The target, archaeal large ribosomal subunit protein eL20: MSEIKIFRIIGNYMKNHKKYLFRKEVRALKEENALEKVLSQITSIGIFRRQISIQEIKEITLDEAQNYLIKELSE

The starting minibinder: SLLERIIRNSDDDDPDALALAIMSYIEPHADFRRVMRAVGRLSRRKRRRVYEILRRNYPREFDRVMRENQ

This is the structural model for those sequences.
């Protein structure tokens, strides 16, 4: 059975001459599937692909994903 | 709860950013029914836009929950 992984994708998109940073974690089998999922989510809010820049893609553990999200919202 | 913090910390006039944040919650937690209930309590304008984006990204899950609520 293929194992589902978690990927963290960091980047930015341009909207109305402003840069918006994003940090998203997604479940996927491979890095390219994770990238496609994140791009699809960002484009679903009306952002074109040419407006999106990817800075980092990294496989992470579930504990890392849960700890980061809790920390980010606790401050 | 974490989901309630995401909603509370959102920009009042930016439902697109809220939808992206909610999807970041869904991916590690996969609790779609809880999300739909929380979004259902938003103002009509925010709710409509967030539901639209969620339906685009999770059409099967969205339609299933909406059908169950009828």
């Amino acid at each position: 059975m293929s194992e589902i992984k978690i990927f963290r994708i960091i980047g930015n998109y341009m909207k109305n001459h402003k840069k918006y940073l994003f940090r998203k974690e997604v479940r996927a089998l491979k890095e390219e599937n994770a990238l496609e999922k994140v791009l699809s989510q960002i484009t679903s809010i009306g952002i074109f692909r040419r407006q999106i820049s990817i800075q980092e893609i990294k496989e992470i553990t579930l504990d890392e994903a849960q700890n980061y999200l809790i920390k980010e919202l606790s401050e | 709860s974490l989901l309630e913090r995401i909603i509370r910390n959102s920009d009042d006039d930016d439902p697109d950013a809220l939808a992206l944040a909610i999807m970041s919650y869904i991916e590690p937690h996969a609790d779609f029914r809880r999300v739909m209930r929380a979004v259902g309590r938003l103002s009509r304008r925010k709710r409509r836009r967030v539901y639209e984006i969620l339906r685009r990204n999770y059409p099967r899950e969205f339609d299933r929950v909406m059908r169950e609520n009828q």

The site spans the target's strands (Tyr13, Lys15, Lys24 to Arg27), a helix carrying Lys37, Gln41 and Ile45, and a helical stretch from Leu62 to Ser74. All structures and binding outcomes here are computed, not measured. Each mutant is built on the reference, the best design so far. Mutated residues are the binder's, and the partners they contact are the target's.

What does E27F/A30V/I53L do, given that Glu27 bonds to Lys37, Gln41 and Arg27, Ala30 grazes Arg27, and Ile53 rests on Ile45? The predicted loss is large, and no reliable complex emerges. Phenylalanine cannot form glutamate's salt bridge, which may contribute.

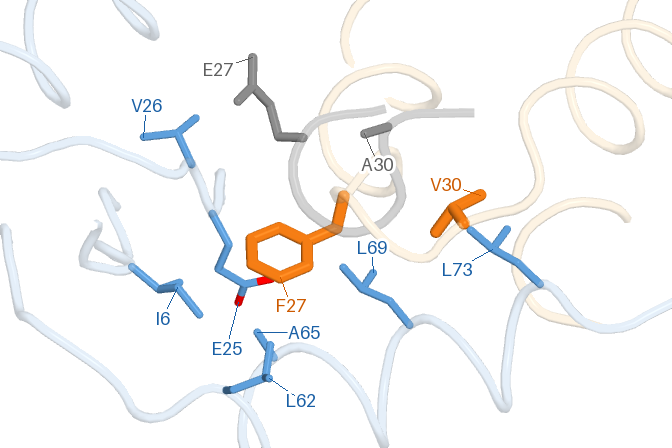
E27F and A30V near target Glu25, Val26 and Leu69, with old side chains gray, new ones orange and target residues blue. In every panel, a dashed line is a polar contact in that particular model; the text counts only contacts that most of the models share.

Leu20, in binder helix 2, lies against Tyr13, Gln41, Ile42 and Ile45, with a backbone hydrogen bond to Lys24. How does L20P fare? It is a far poorer predicted binder, with no dependable placement. Proline probably distorts the helix while removing hydrophobic contact.

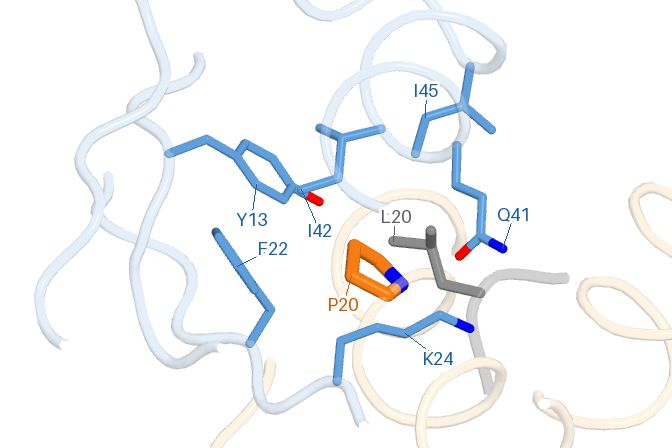
L20P beside target Tyr13, Ile42 and Ile45.

What about R5E/L20V/E27D, which alters Leu20, Glu27 and an arginine touching Leu73 and Ser74? Predicted binding is greatly reduced, and the docking is uncertain. A charge reversal and two shortened side chains offer several possible causes.

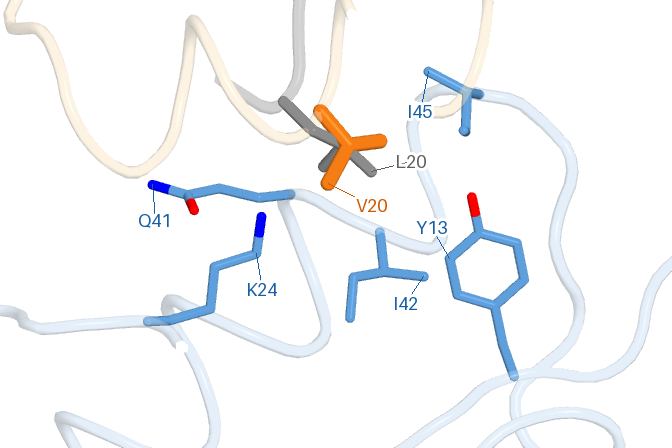
L20V beside target Tyr13, Ile42 and Ile45.

Leu2 covers Leu69 and Leu73. What follows from L2E/E27D/A30G, which also shortens Glu27 and Ala30? The mutant is inferior by the score. Glu2 approaches the like-charged target Glu72, Asp27 lacks the Lys37 salt bridge, and binder helix 1 loses other contacts. Repulsion and weaker pairing may both matter.

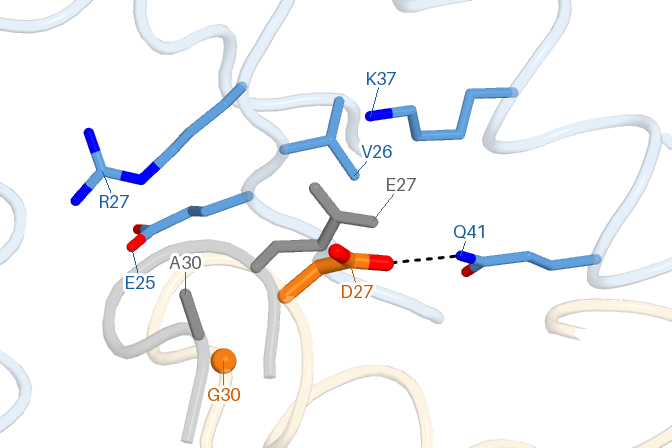
E27D and A30G near target Val26, Lys37 and Gln41.

Asp16 pairs with Lys15 and touches Ile45, while Ile26 brushes Arg27 and Ile53 meets Ile45. How does D16E/I26A/I53L compare? It is expected to reduce affinity sharply. Without a credible modelled complex, contacts cannot explain why.

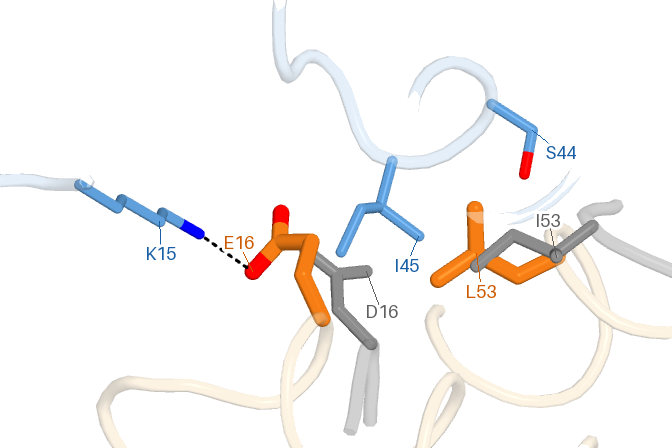
D16E and I53L near target Lys15 and Ile45.

Ser24 hydrogen-bonds to Lys24, and Pro28 hardly reaches Arg27. What does S24T/P28L bring? A large predicted gain makes this the reference. Thr24 keeps the bond, and Leu28 contacts Glu25 and Ala65 and bonds through its backbone to Arg27, although binder Glu27 loses its Gln41 bond. Leucine plausibly adds buried surface and regularizes the helix, but neither mutation is tested alone.

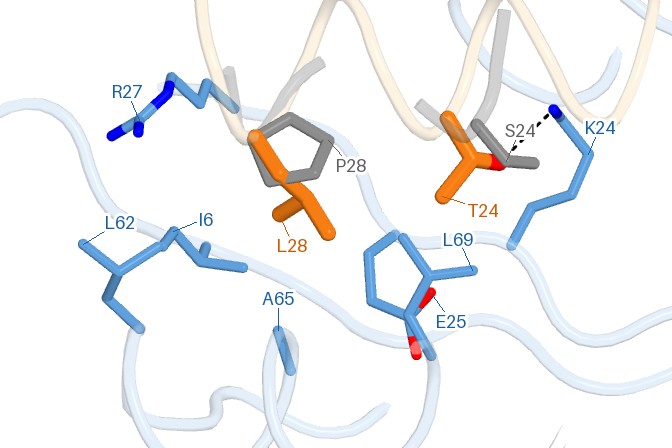
S24T and P28L near target Lys24, Glu25 and Ala65.

Thr24 bonds to Lys24, Glu27 engages Val26, Arg27 and Lys37, and Arg64 has no lasting partner. Where does T24S/E27D/R64E land? It falls far below the reference by the score. Ser24 retains its bond, but Asp27 gives up Val26 and Lys37 while bonding to Gln41, perhaps through shorter reach.

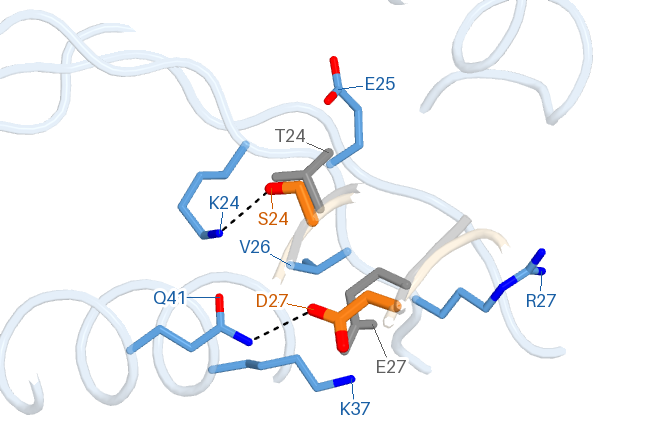
T24S and E27D near target Lys24, Val26 and Lys37.

How does I6V/I53M affect the design, with Ile6 resting on Leu73 and Ile53 on Ile45? Predicted binding is reduced. Met53 reaches both Ser44 and Ile45, but Val6 only skims Leu73, so thinner hydrophobic cover may contribute.

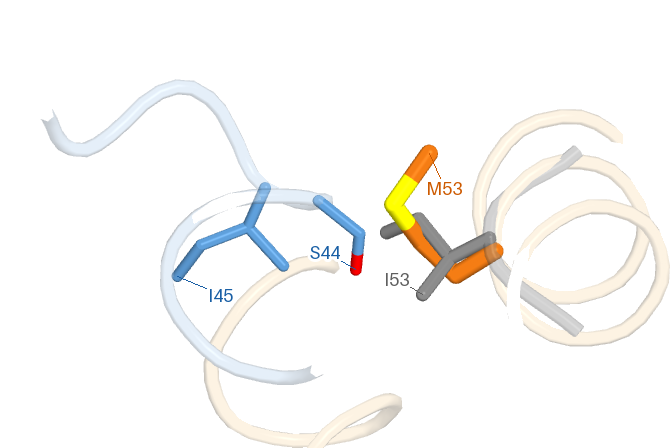
I53M beside target Ser44 and Ile45.

What happens with D16F/E27S/L28Y, which replaces the partners of Lys15 and Lys37 and the leucine against Glu25 and Ala65? This is a much poorer predicted binder, with no trustworthy arrangement. Removing the acids sacrifices their salt bridges, and tyrosine may fit badly.

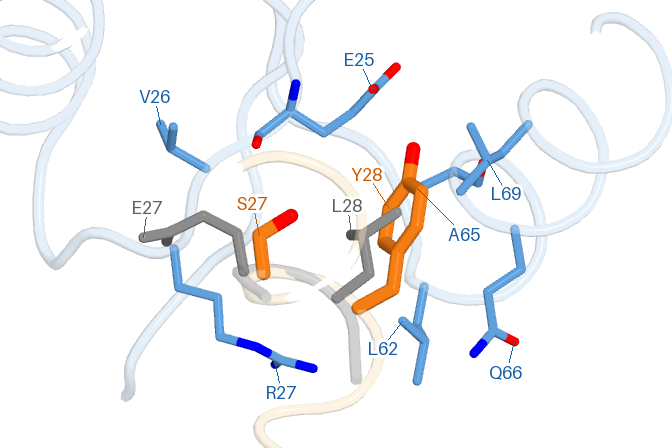
E27S and L28Y, overlaid on the reference pose, near target Glu25, Val26 and Ala65.

T24V exchanges the hydroxyl that bonds to Lys24 for a methyl group. What is the effect? Predicted binding is improved, and the mutant becomes the reference. Val24 nestles against Lys24 and Glu25, while binder Leu28 shifts from Glu25 to Ile6. Nonpolar contact can apparently replace this hydrogen bond.

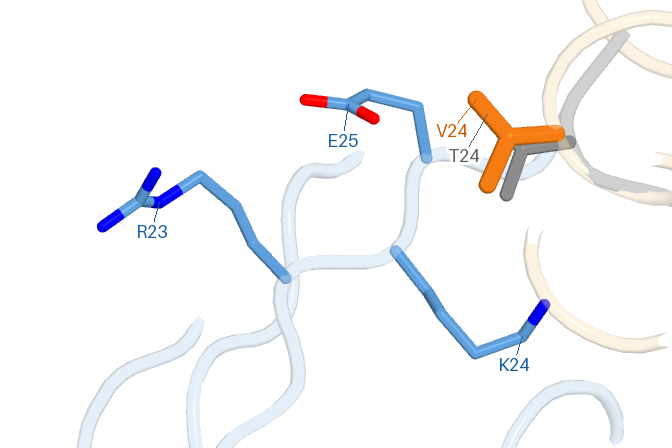
T24V beside target Lys24 and Glu25.

Asn9 grazes Leu73, Glu27 pairs with Lys37, and His29 leans on Gln66. What comes of N9E/E27D/H29N? The result is a predicted loss. Glu9 finds no steady partner, Asp27 loses Lys37 and Val26, and Asn29 scarcely meets Gln66, suggesting that the shorter side chains reach too little.

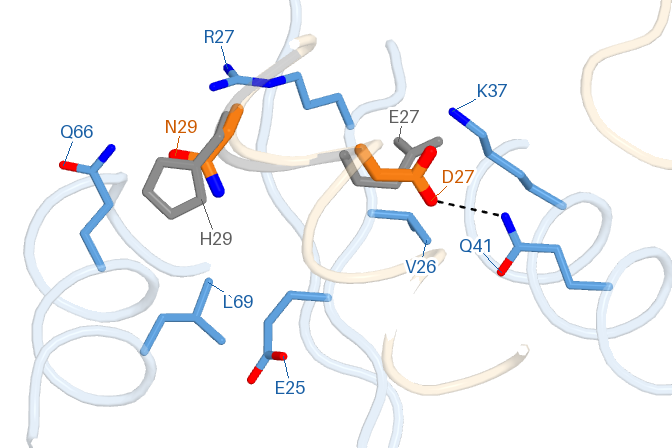
E27D and H29N near target Val26, Lys37 and Gln66.

Asp16 contacts both Lys15 and Ile45, so how does D16I perform? It is expected to reduce affinity greatly. Ile16 keeps Ile45, but the salt bridge disappears and binder Leu20 loses Tyr13 and Ile42. The charge pair probably helps seat this end of the helix.

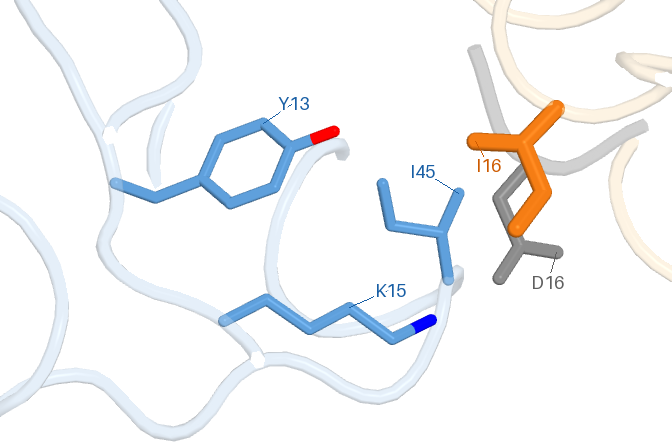
D16I near target Tyr13, Lys15 and Ile45.

Met23 sits against Gln41. What does M23E change? The mutant is far inferior by the score, even though Glu23 keeps Gln41 and adds a salt bridge to Lys24. Stripping water from a partly buried charge may cost more than the pairing returns.

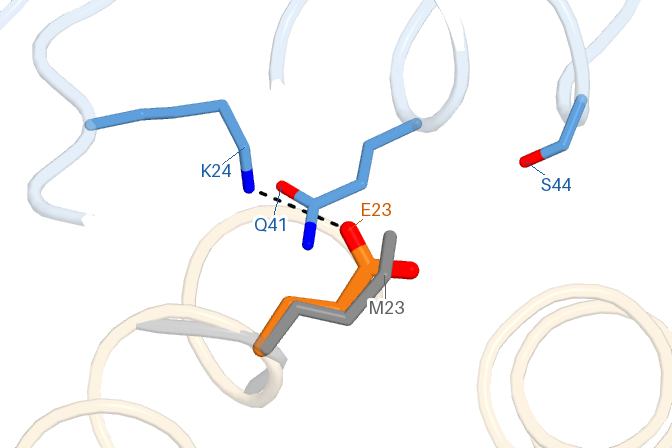
M23E near target Lys24 and Gln41.

What about M23L/V24T/H29Y, where the old residues touch Gln41, Lys24 with Glu25, and Gln66, respectively? It is a better predicted binder and takes over as the reference. Leu23 and Tyr29 keep those partners, Thr24 restores the Lys24 bond, and binder Leu28 trades Ile6 for Glu25 and a backbone bond to Gln66. Since valine outscored threonine in isolation, the benefit probably comes from Leu23, Tyr29 or the combination.

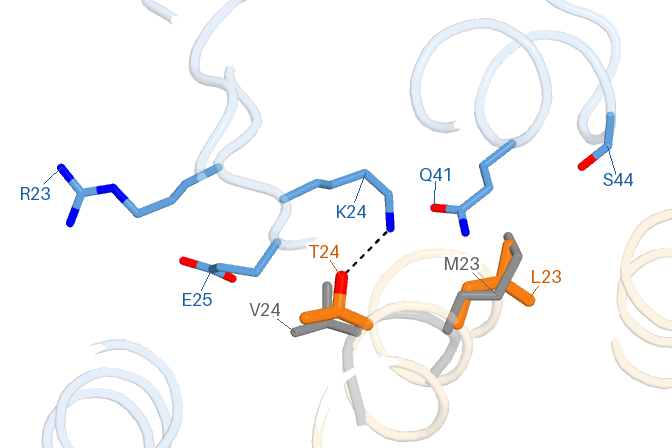
M23L and V24T near target Lys24, Glu25 and Gln41.

Leu20 now touches Tyr13 and Ile45 and bonds to Lys24. How does its isomer compare in L20I? Predicted binding is reduced. Ile20 gains contact with Lys24 and Ile42 but loses Tyr13, suggesting that shape matters as well as hydrophobicity.

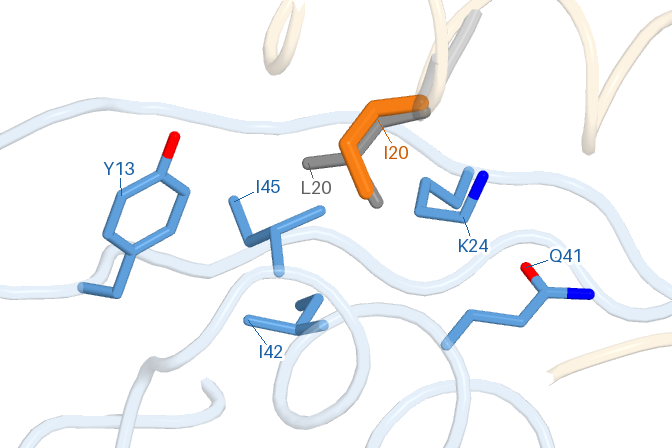
L20I beside target Tyr13, Ile42 and Ile45.

What does L20I/E27K/L28M yield, altering that leucine along with the partners of Lys37 and Ala65? The predicted loss is severe, and the binder cannot be placed reliably. Lys27 would face the positive Lys37 and Arg27, a plausible penalty beyond that of Ile20.

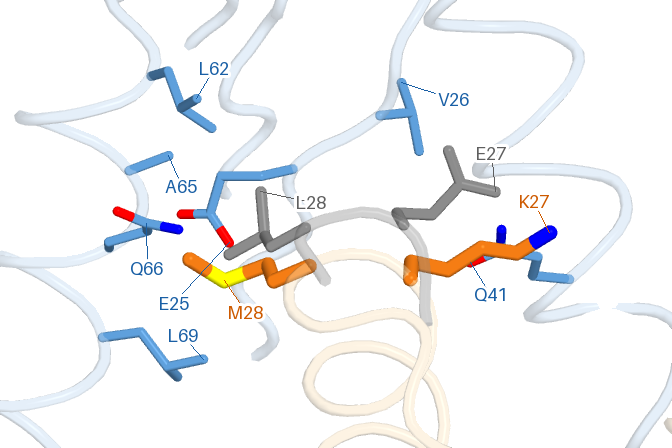
E27K and L28M near target Val26, Gln41 and Ala65.

How does L20F fare, putting a ring where leucine meets Tyr13 and Ile45? It is a poorer predicted binder. Phe20 keeps both and adds Ile42, while binder Leu28 moves from Glu25 toward Leu62 and Gln66. The extra bulk may shift the helix, though the contacts give no clear explanation.

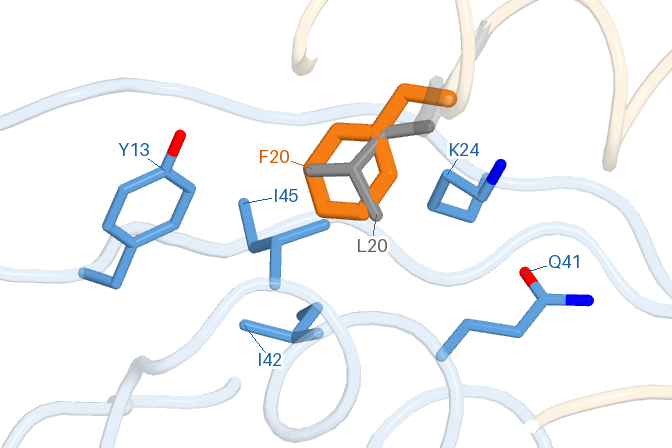
L20F beside target Tyr13, Ile42 and Ile45.

Thr24 bonds to Lys24, Glu27 pairs with Lys37, and Tyr29 lies on Gln66. What results from T24S/E27D/Y29H? Predicted binding drops steeply. The hydrogen bond and salt bridge both survive, but His29 barely reaches Gln66 and binder Leu28 loses its bond there. Looser overall packing is one possible reason.

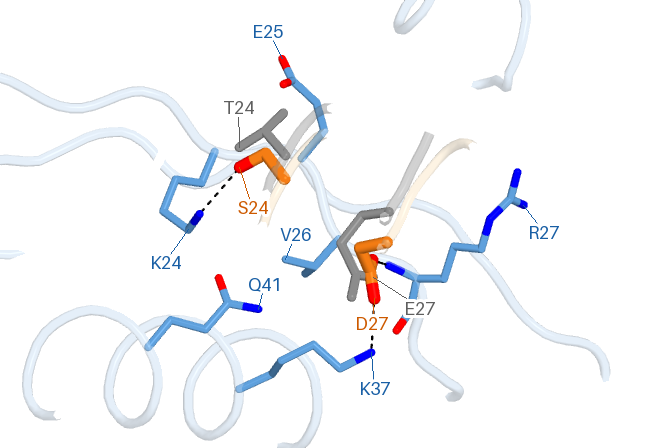
T24S and E27D near target Lys24, Arg27 and Lys37.

Leu28 contacts Glu25 and Ala65, with backbone bonds to Arg27 and Gln66. What does L28E do? It is far inferior by the score, with no convincing complex. A carboxylate probably suits neither the nonpolar Ala65 nor the acidic Glu25.

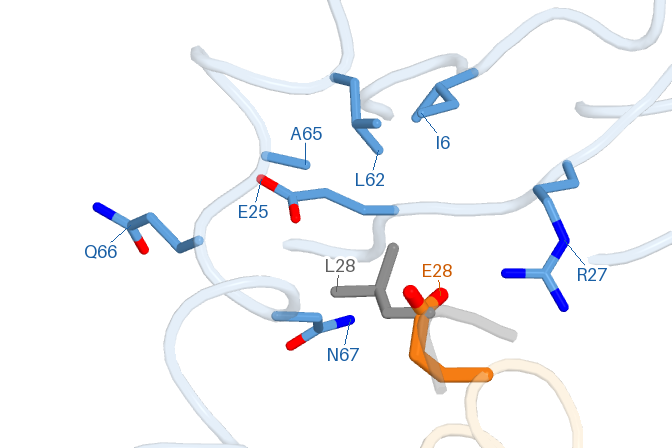
L28E near target Glu25, Leu62 and Ala65.

The best design carries M23L/S24T/P28L/H29Y and is a far better predicted binder than the start, with a confidently modelled interface: SLLERIIRNSDDDDPDALALAILTYIELYADFRRVMRAVGRLSRRKRRRVYEILRRNYPREFDRVMRENQ

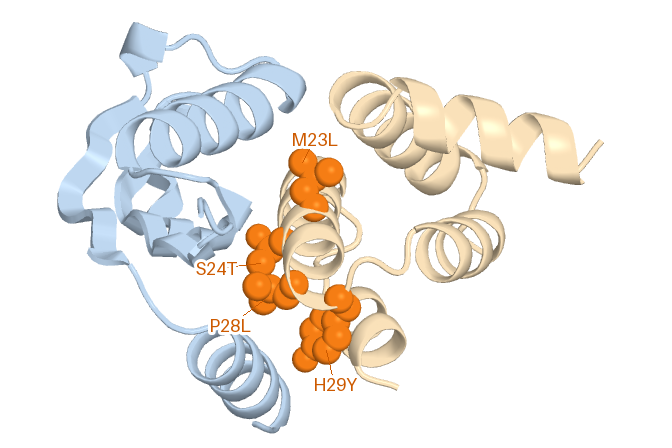
The final complex, with the target pale blue, the binder pale orange and side chains that differ from the start as orange spheres.

The predictions favor an interface carried by binder helix 2. They favor Asp16 against target Lys15, Leu20 against Tyr13 and Ile45, an uncharged hydrophobic residue at 23 against Gln41, threonine or valine at 24 against Lys24, and Leu28 against Glu25 and Ala65. Glu27 appears to suit target Lys37 and Arg27, and Tyr29 to suit Gln66, though neither position is varied alone. At the flanks, the best design keeps binder Leu2 and Ile6 on target Leu73, and Ile53 on target Ile45.

The predictions argue against proline, isoleucine or phenylalanine at binder position 20, acids at 23 or 28, and a hydrophobic replacement for Asp16. Every combination that replaces Glu27 also scores lower. An added salt bridge or extra contact is not enough when the side chain's shape or charge is ill suited to its surroundings.